Mutating a minibinder against a bacterial thioredoxin

The surface this binder covers is mostly loops, with an exposed tryptophan beside a pair of cysteines, a nearby methionine, and a polar patch of glutamines and acidic residues. It belongs to a Pseudomonadota protein of the thiol-disulfide isomerase and thioredoxin family. The 76-residue binder meets it with its second and third helices and its tail. Every structure and every effect on binding described here comes from computation, not experiment.

Target: MKRIFISIGILLMSLSAQAAQLDLTSYKGQVVYVDFWASWCGPCRASFPWMQLMHQKYQQKGLTIIAVNVDQEADLAAEFLSKYHPEFNIAYDPDGQLAQEYGVSAMPTSFLIDRNGNIKVTHKGFHKNKVDDYEREIQQLLSE

Starting binder: DMSVEEMLEEVAAILDILEKELDKMTFAEASRALKRIYQLMREVKASGEDPERYRRLKRRFKRVFARFAKKFQVHP

The two are predicted to dock like this:
């Protein structure tokens, strides 16, 4: 399996690509919600209205939301984004560098990161019947 | 630098691996392989060369992609 991908050296050359520019050090002092999603992922759509609501409710209280797209090309996400018009941040990870760094094994996956930059909660999937619990987790980290 | 035939051969080789090994691959490994296929197929399409082989490989790619999406998608 390692040999189906060109040598690590060639892969490392692509690691400097623009898609891997998520820098969490600039968000110290804020609670960060990171959501990994793809245009091909039906359940990923369910989280966007909720994330928009969380952005609107908590942006001024120190919440930053970053939705990381993992489509193979950024233009594959464009139709999806044109329907939701998210006001939160979109980042792109077309070669899966960030997904690998975060240990993402399925879509959607989200991480809740405290003001010190520590991952406190990980969610695999997005479950509408748990959104009140998700919001309480955000509120708790915002209160420190 | 690559000819269209070399591109199609690489696509076929990557598809052979994905068709056999996808169940054992991580998300990142599969995603990178699919990205390489996507890039090569776009260049082949733009060339207009060998459209029959392009269409056959595109059908294989679509089937593999559907398996990839099903494997790595969490349903509510």
């Amino acid at each position: 399996m390692k040999r189906i991908f060109i040598s690590i050296g060639i892969l490392l050359m692509s690691l400097s690509a623009q898609a891997a520019q998520l820098d969490l050090t600039s968000y110290k002092g804020q609670v960060v919600y990171v959501d990994f999603w793809a245009s091909w992922c039906g359940p990923c759509r369910a989280s966007f209205p909720w994330m928009q609501l969380m952005h609107q409710k908590y942006q001024q209280k120190g919440l930053t939301i970053i939705a990381v797209n993992v489509d193979q090309e950024a233009d594959l996400a464009a139709e999806f984004l044109s329907k939701y018009h998210p006001e939160f941040n979109i980042a792109y990870d077309p070669d899966g560098q960030l997904a690998q760094e975060y240990g993402v094994s399925a879509m959607p996956t989200s991480f809740l990161i405290d003001r010190n930059g520590n991952i406190k909660v990980t969610h695999k999937g997005f479950h509408k019947n748990k959104v009140d619990d998700y919001e309480r987790e955000i509120q708790q980290l915002l209160s420190e | 630098d690559m000819s269209v035939e070399e591109m199609l051969e690489e696509v076929a080789a990557i598809l052979d691996i994905l068709e056999k090994e996808l169940d054992k691959m991580t998300f990142a490994e599969a995603s990178r392989a699919l990205k390489r296929i996507y890039q090569l197929m776009r260049e082949v399409k733009a060339s207009g060369e060998d459209p029959e082989r392009y269409r056959r490989l595109k059908r294989r790619f679509k089937r593999v992609f559907a398996r990839f999406a099903k494997k790595f998608q969490v349903h509510p």

Each mutant is built on and compared with the baseline, the best design so far. Mutations are always in the binder, and target residues are marked as such.

What does L34R do in helix 2? Prediction: the mutation is deleterious. Leucine rests against target Q72, and arginine hydrogen-bonds to it instead. The new bond may not repay the loss of nonpolar packing. The baseline stays.

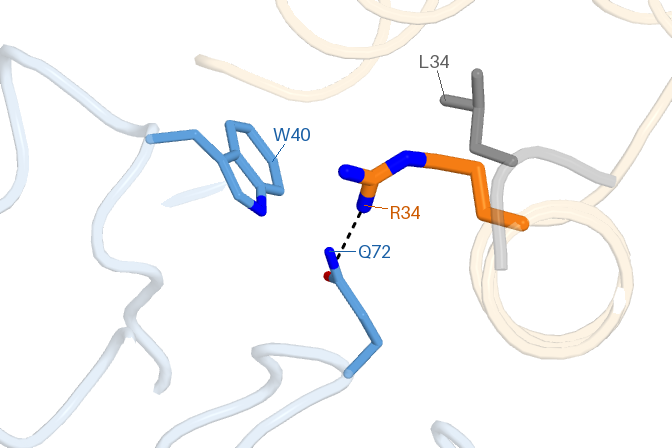
L34R near target W40 and Q72, with the old side chain gray, the new one orange and target residues blue. Throughout, dashed lines are the polar contacts of just the one model drawn; only those that persist from model to model count as bonds in the text.

How does A33L, one position earlier, fare? Prediction: it is neutral. Neither alanine nor leucine makes lasting contact with the target, so the added bulk probably has nothing to act on. Alanine remains.

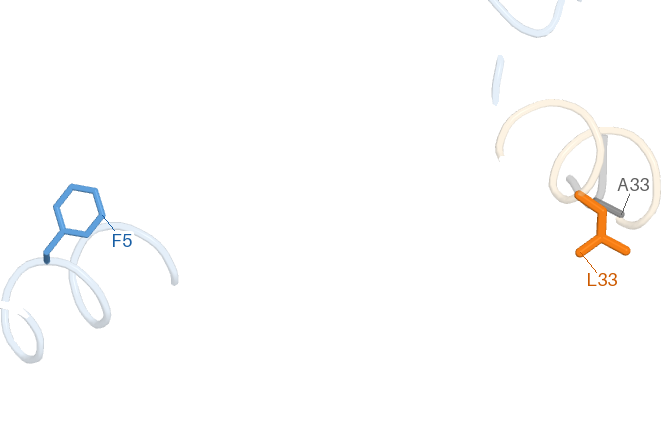
A33L, with target F5.

What about Q73T in the tail? Prediction: this is strongly beneficial. Glutamine touches target C41 and P43 and hydrogen-bonds to the backbone of G42, whereas threonine keeps only P43. Elsewhere, binder F65 gains contact with target Q72, binder F72 with target W40, and binder V74 with target K124. The shorter side chain may let its neighbors settle closer. This mutant becomes the baseline.

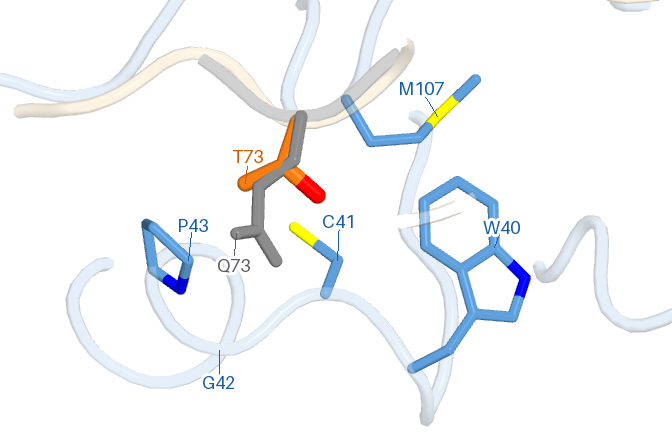
Q73T, with target W40, C41, G42, P43 and M107.

Does S31A in helix 2 change anything? Prediction: the effect is neutral. Serine hydrogen-bonds to target Q72, which alanine only grazes, and binder F65 also loses touch with that glutamine. Both contacts seem dispensable, but the baseline keeps serine.

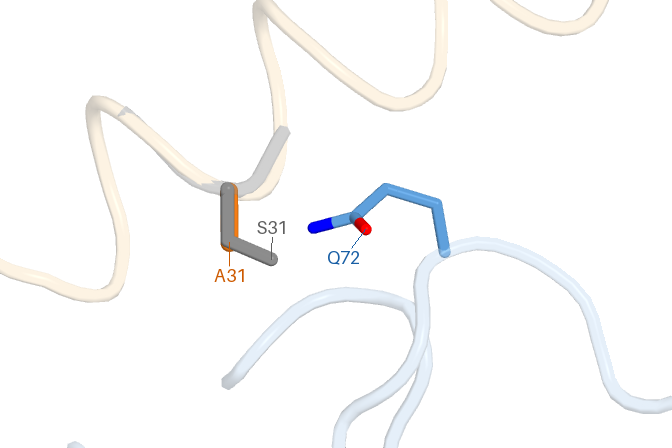
S31A near target Q72, with the old binder overlaid on the new pose.

What happens with F68Y in helix 3? Prediction: neutral. The ring still lies against target W40, and its new hydroxyl allows a hydrogen bond to target Q72. That glutamine loses its contacts with binder S31 and F65, so the changes may cancel. The mutation is not kept.

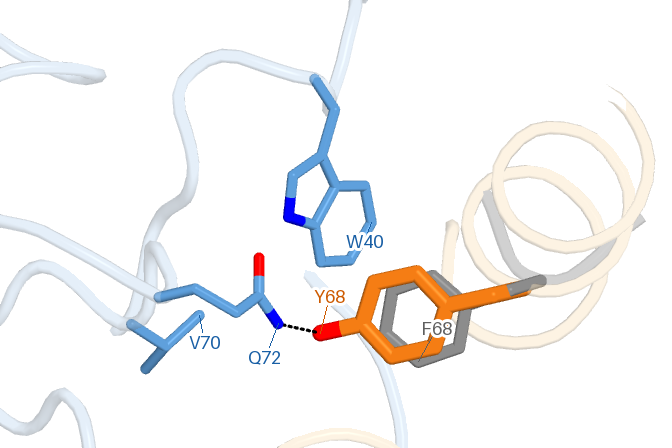
F68Y, with target W40, V70 and Q72.

And F65L, a turn earlier in that helix? Prediction: leucine is deleterious. Phenylalanine reaches target W40 and Q72, but the smaller leucine holds on to neither, and binder V74 loses target K124. Reach appears to matter here, and phenylalanine stays.

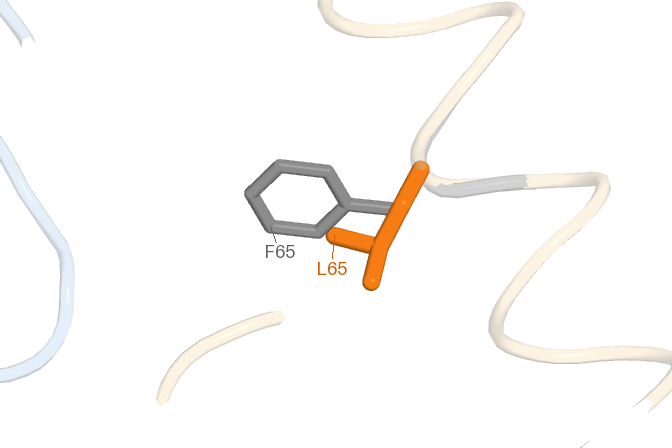
F65L, with the old binder overlaid on the new pose and no target residue close enough to draw.

How does F72L, at the end of helix 3, compare? Prediction: it is strongly deleterious. Leucine preserves both the contact with target W40 and the backbone hydrogen bond to target M107. However, binder F27 shifts from target W40 toward G96, and binder S31 and R32 lose their hydrogen bonds to target Q72 and Q100. A new contact between binder H75 and target P43 does not compensate. The ring may help seat the whole binder, and it is retained.

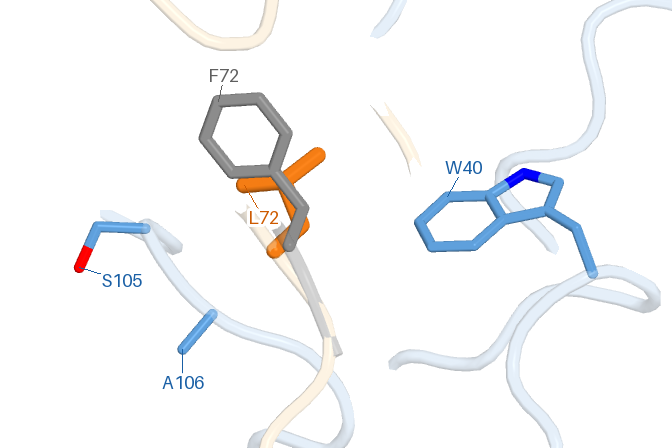
F72L, with target W40, S105 and A106.

What does F65P do? Prediction: this mutant is deleterious. The contacts with target W40 and Q72 vanish, as does that between binder Y38 and target L76. Proline is short and can also distort a helix, so either property could be responsible. The baseline is unchanged.

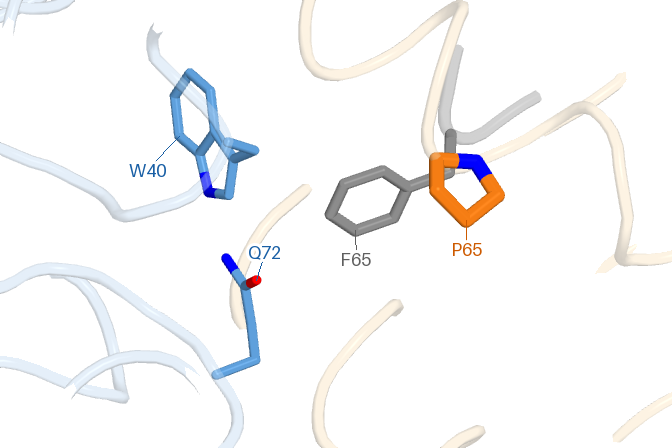
F65P, with target W40 and Q72.

What if F27K in helix 2 and F68H in helix 3 come together? Prediction: the pair is strongly deleterious. In the baseline, F27 nestles among target W40, V70, A99 and M107, while F68 leans on W40. The mutant cannot be placed on the target with confidence. A charged lysine is a plausible misfit in that greasy patch, but the two mutations cannot be judged separately. Both are dropped.

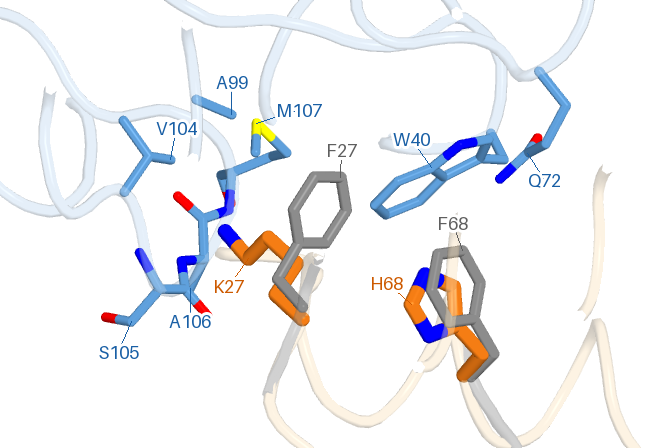
F27K and F68H overlaid on the earlier design's pose, with target W40, Q72, A99, V104, S105, A106 and M107.

What is the effect of A28E in helix 2? Prediction: it is deleterious. Glutamate keeps alanine's contact with target Q100 and adds a hydrogen bond, but binder R32 loses its own bond to that residue. Binder F65 and V74 also let go of target Q72 and K124. Glutamate may simply displace an existing partner, and alanine stays.

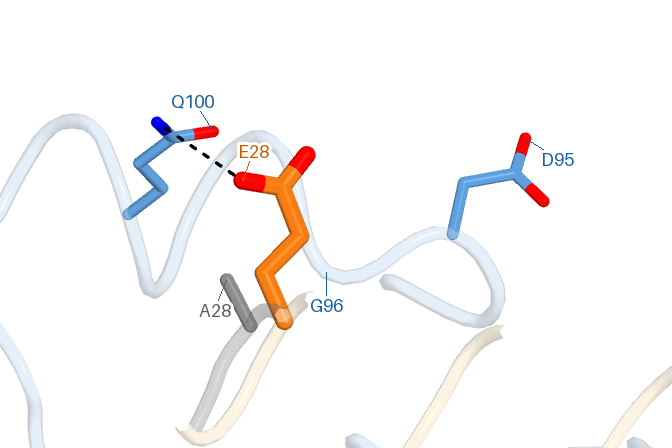
A28E, with target D95, G96 and Q100.

How about F68T? Prediction: threonine is strongly deleterious. It no longer reaches target W40, and binder F72 loses that tryptophan too. Binder S31 and F65 part from target Q72, although binder K35 picks up target P94. Since tyrosine is tolerated, a large aromatic ring seems to be what counts. F68 remains.

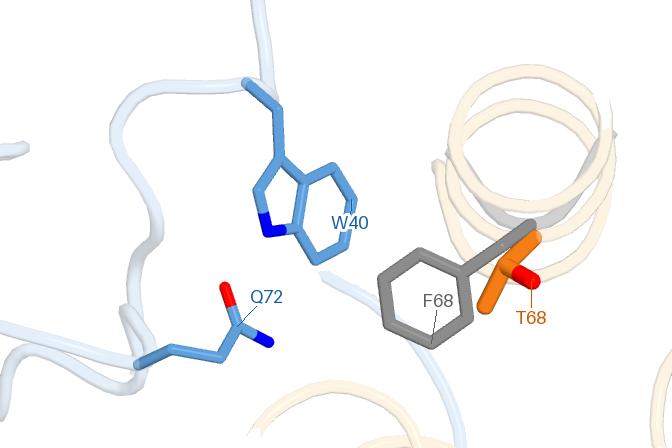
F68T, with target W40 and Q72.

What do K35Y in helix 2 and A69R in helix 3 do together? Prediction: the combination is beneficial. Lysine touches target Q72 and forms a salt bridge with D95, while tyrosine spreads across Q72, P94 and D95. Arginine, like the alanine it replaces, contacts target W40. Binder Y38, F65 and F72 lose target L76, Q72 and W40, respectively. Broader side chains may cover the surface better, though neither mutation can be credited alone. Both enter the baseline.

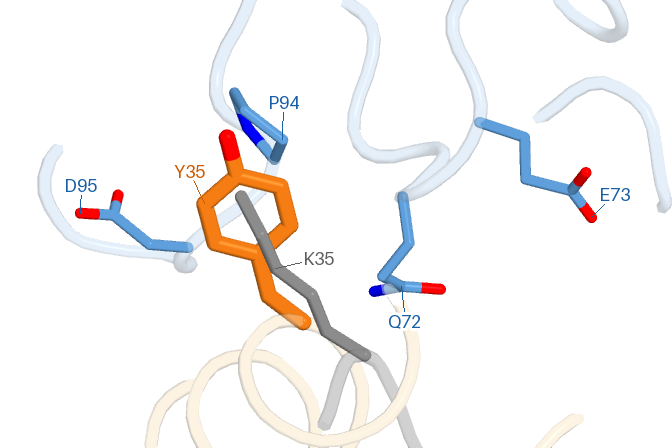
K35Y, with target Q72, E73, P94 and D95.

How does Y38F in helix 2 fare with F72M? Prediction: strongly deleterious. Position 38 still touches target Q72 and E73, and position 72 keeps its backbone bond to target M107. Binder P76 loses target P43, while binder R32 and V74 gain target D95 and A106. These shifts hardly explain so large a drop. Losing the ring at 72 would fit the F72L result, but Y38F may contribute. Neither is kept.

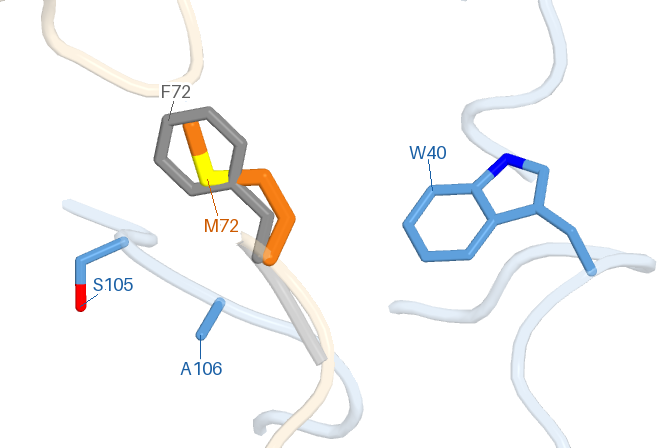
F72M near target W40, S105 and A106, with the old binder overlaid on the new pose.

What does V74A do in the tail? Prediction: the change is neutral. Valine's packing against target M107 and G125 goes, along with a contact between binder F27 and target S105. The backbone hydrogen bond to target M107 survives, suggesting that the main chain matters more here. Valine stays.

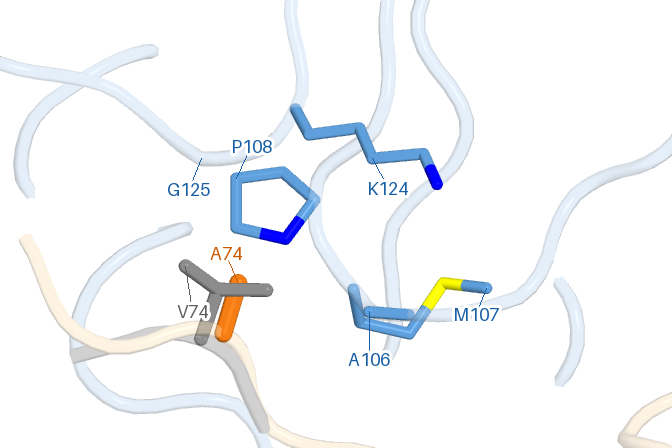
V74A, with target A106, M107, P108, K124 and G125.

And R32A in helix 2? Prediction: this mutation is deleterious. Arginine hydrogen-bonds to target Q100, whereas alanine merely brushes target D95. Binder V74 gains target A106, apparently too little to offset the missing polar contact. Arginine is retained.

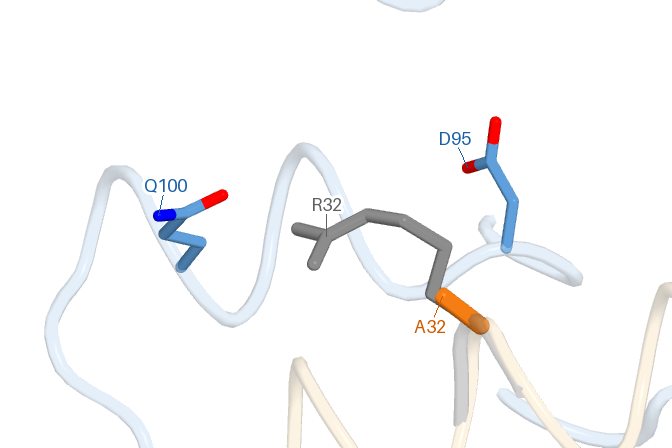
R32A, with target D95 and Q100.

What happens with F65R? Prediction: arginine is beneficial. It trades phenylalanine's contact with target W40 for a salt bridge to target E73, and binder F27 also loses W40. Unlike leucine or proline, tried on an earlier baseline, arginine reaches the target and complements its charge, which probably explains the gain. This is the new baseline.

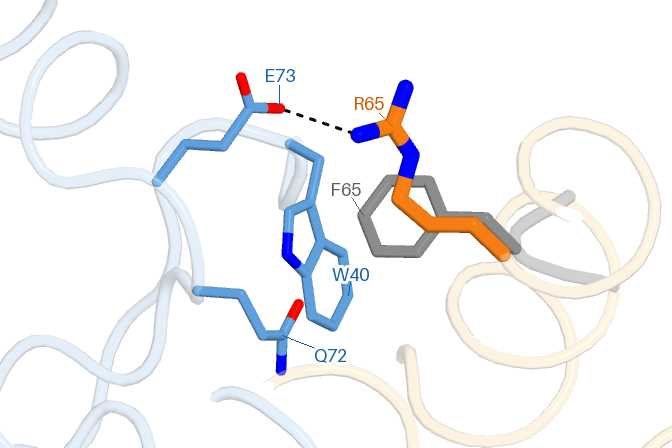
F65R, with target W40, Q72 and E73.

What does A33L do on this baseline? Prediction: it is again neutral. Position 33 still has no persistent partner on the target with either side chain, so alanine stays.

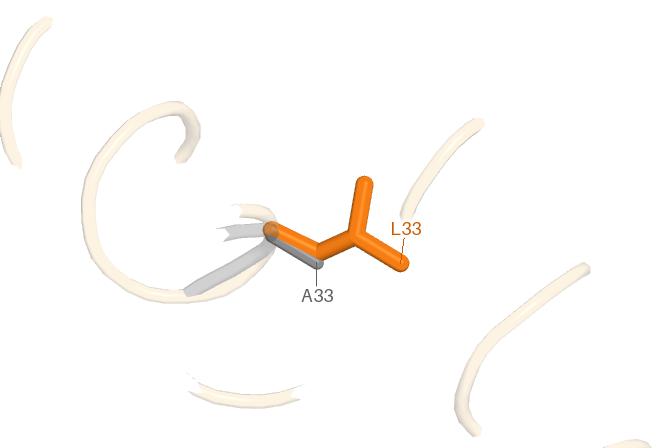
A33L, with the old binder overlaid on the new pose and no target residue near enough to show.

The best design overall carries K35Y, F65R, A69R and Q73T. It is predicted to bind far better than the starting design, and its interface is modelled with confidence.

Final binder: DMSVEEMLEEVAAILDILEKELDKMTFAEASRALYRIYQLMREVKASGEDPERYRRLKRRFKRVRARFRKKFTVHP

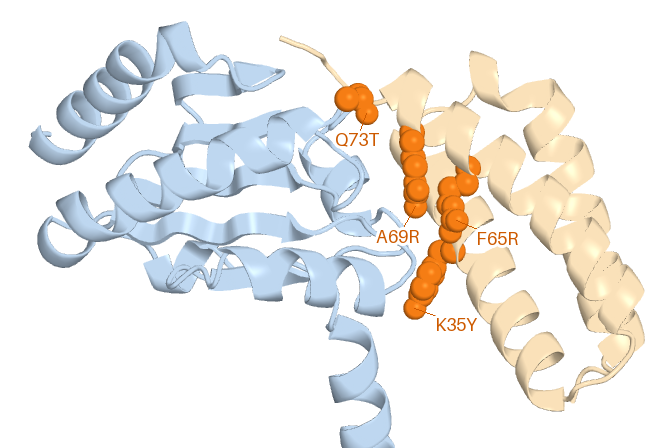
The final complex, with the target pale blue, the binder pale orange and side chains that differ from the start as orange spheres.

For this target, the predictions favor aromatic rings at binder 68, against target W40, and at 72, where the chain approaches target M107. They are also consistent with keeping binder F27 among target V70, A99 and M107. In the tail, they favor a compact threonine at 73 beside target P43, with the backbones of 72 and 74 bonded to target M107.

Along the polar patch, the predictions favor arginine at binder 65 for target E73, leucine at 34 for target Q72, and Y35 together with R69. Near target Q100, they prefer alanine at 28 and arginine at 32, although that arginine's hydrogen bond is absent from the final model. Binder positions 31, 33 and 74 tolerate the swaps tried. The things to avoid are giving up the rings at 68 and 72, shortening 65, and assuming that a new hydrogen bond is worth the contacts it displaces.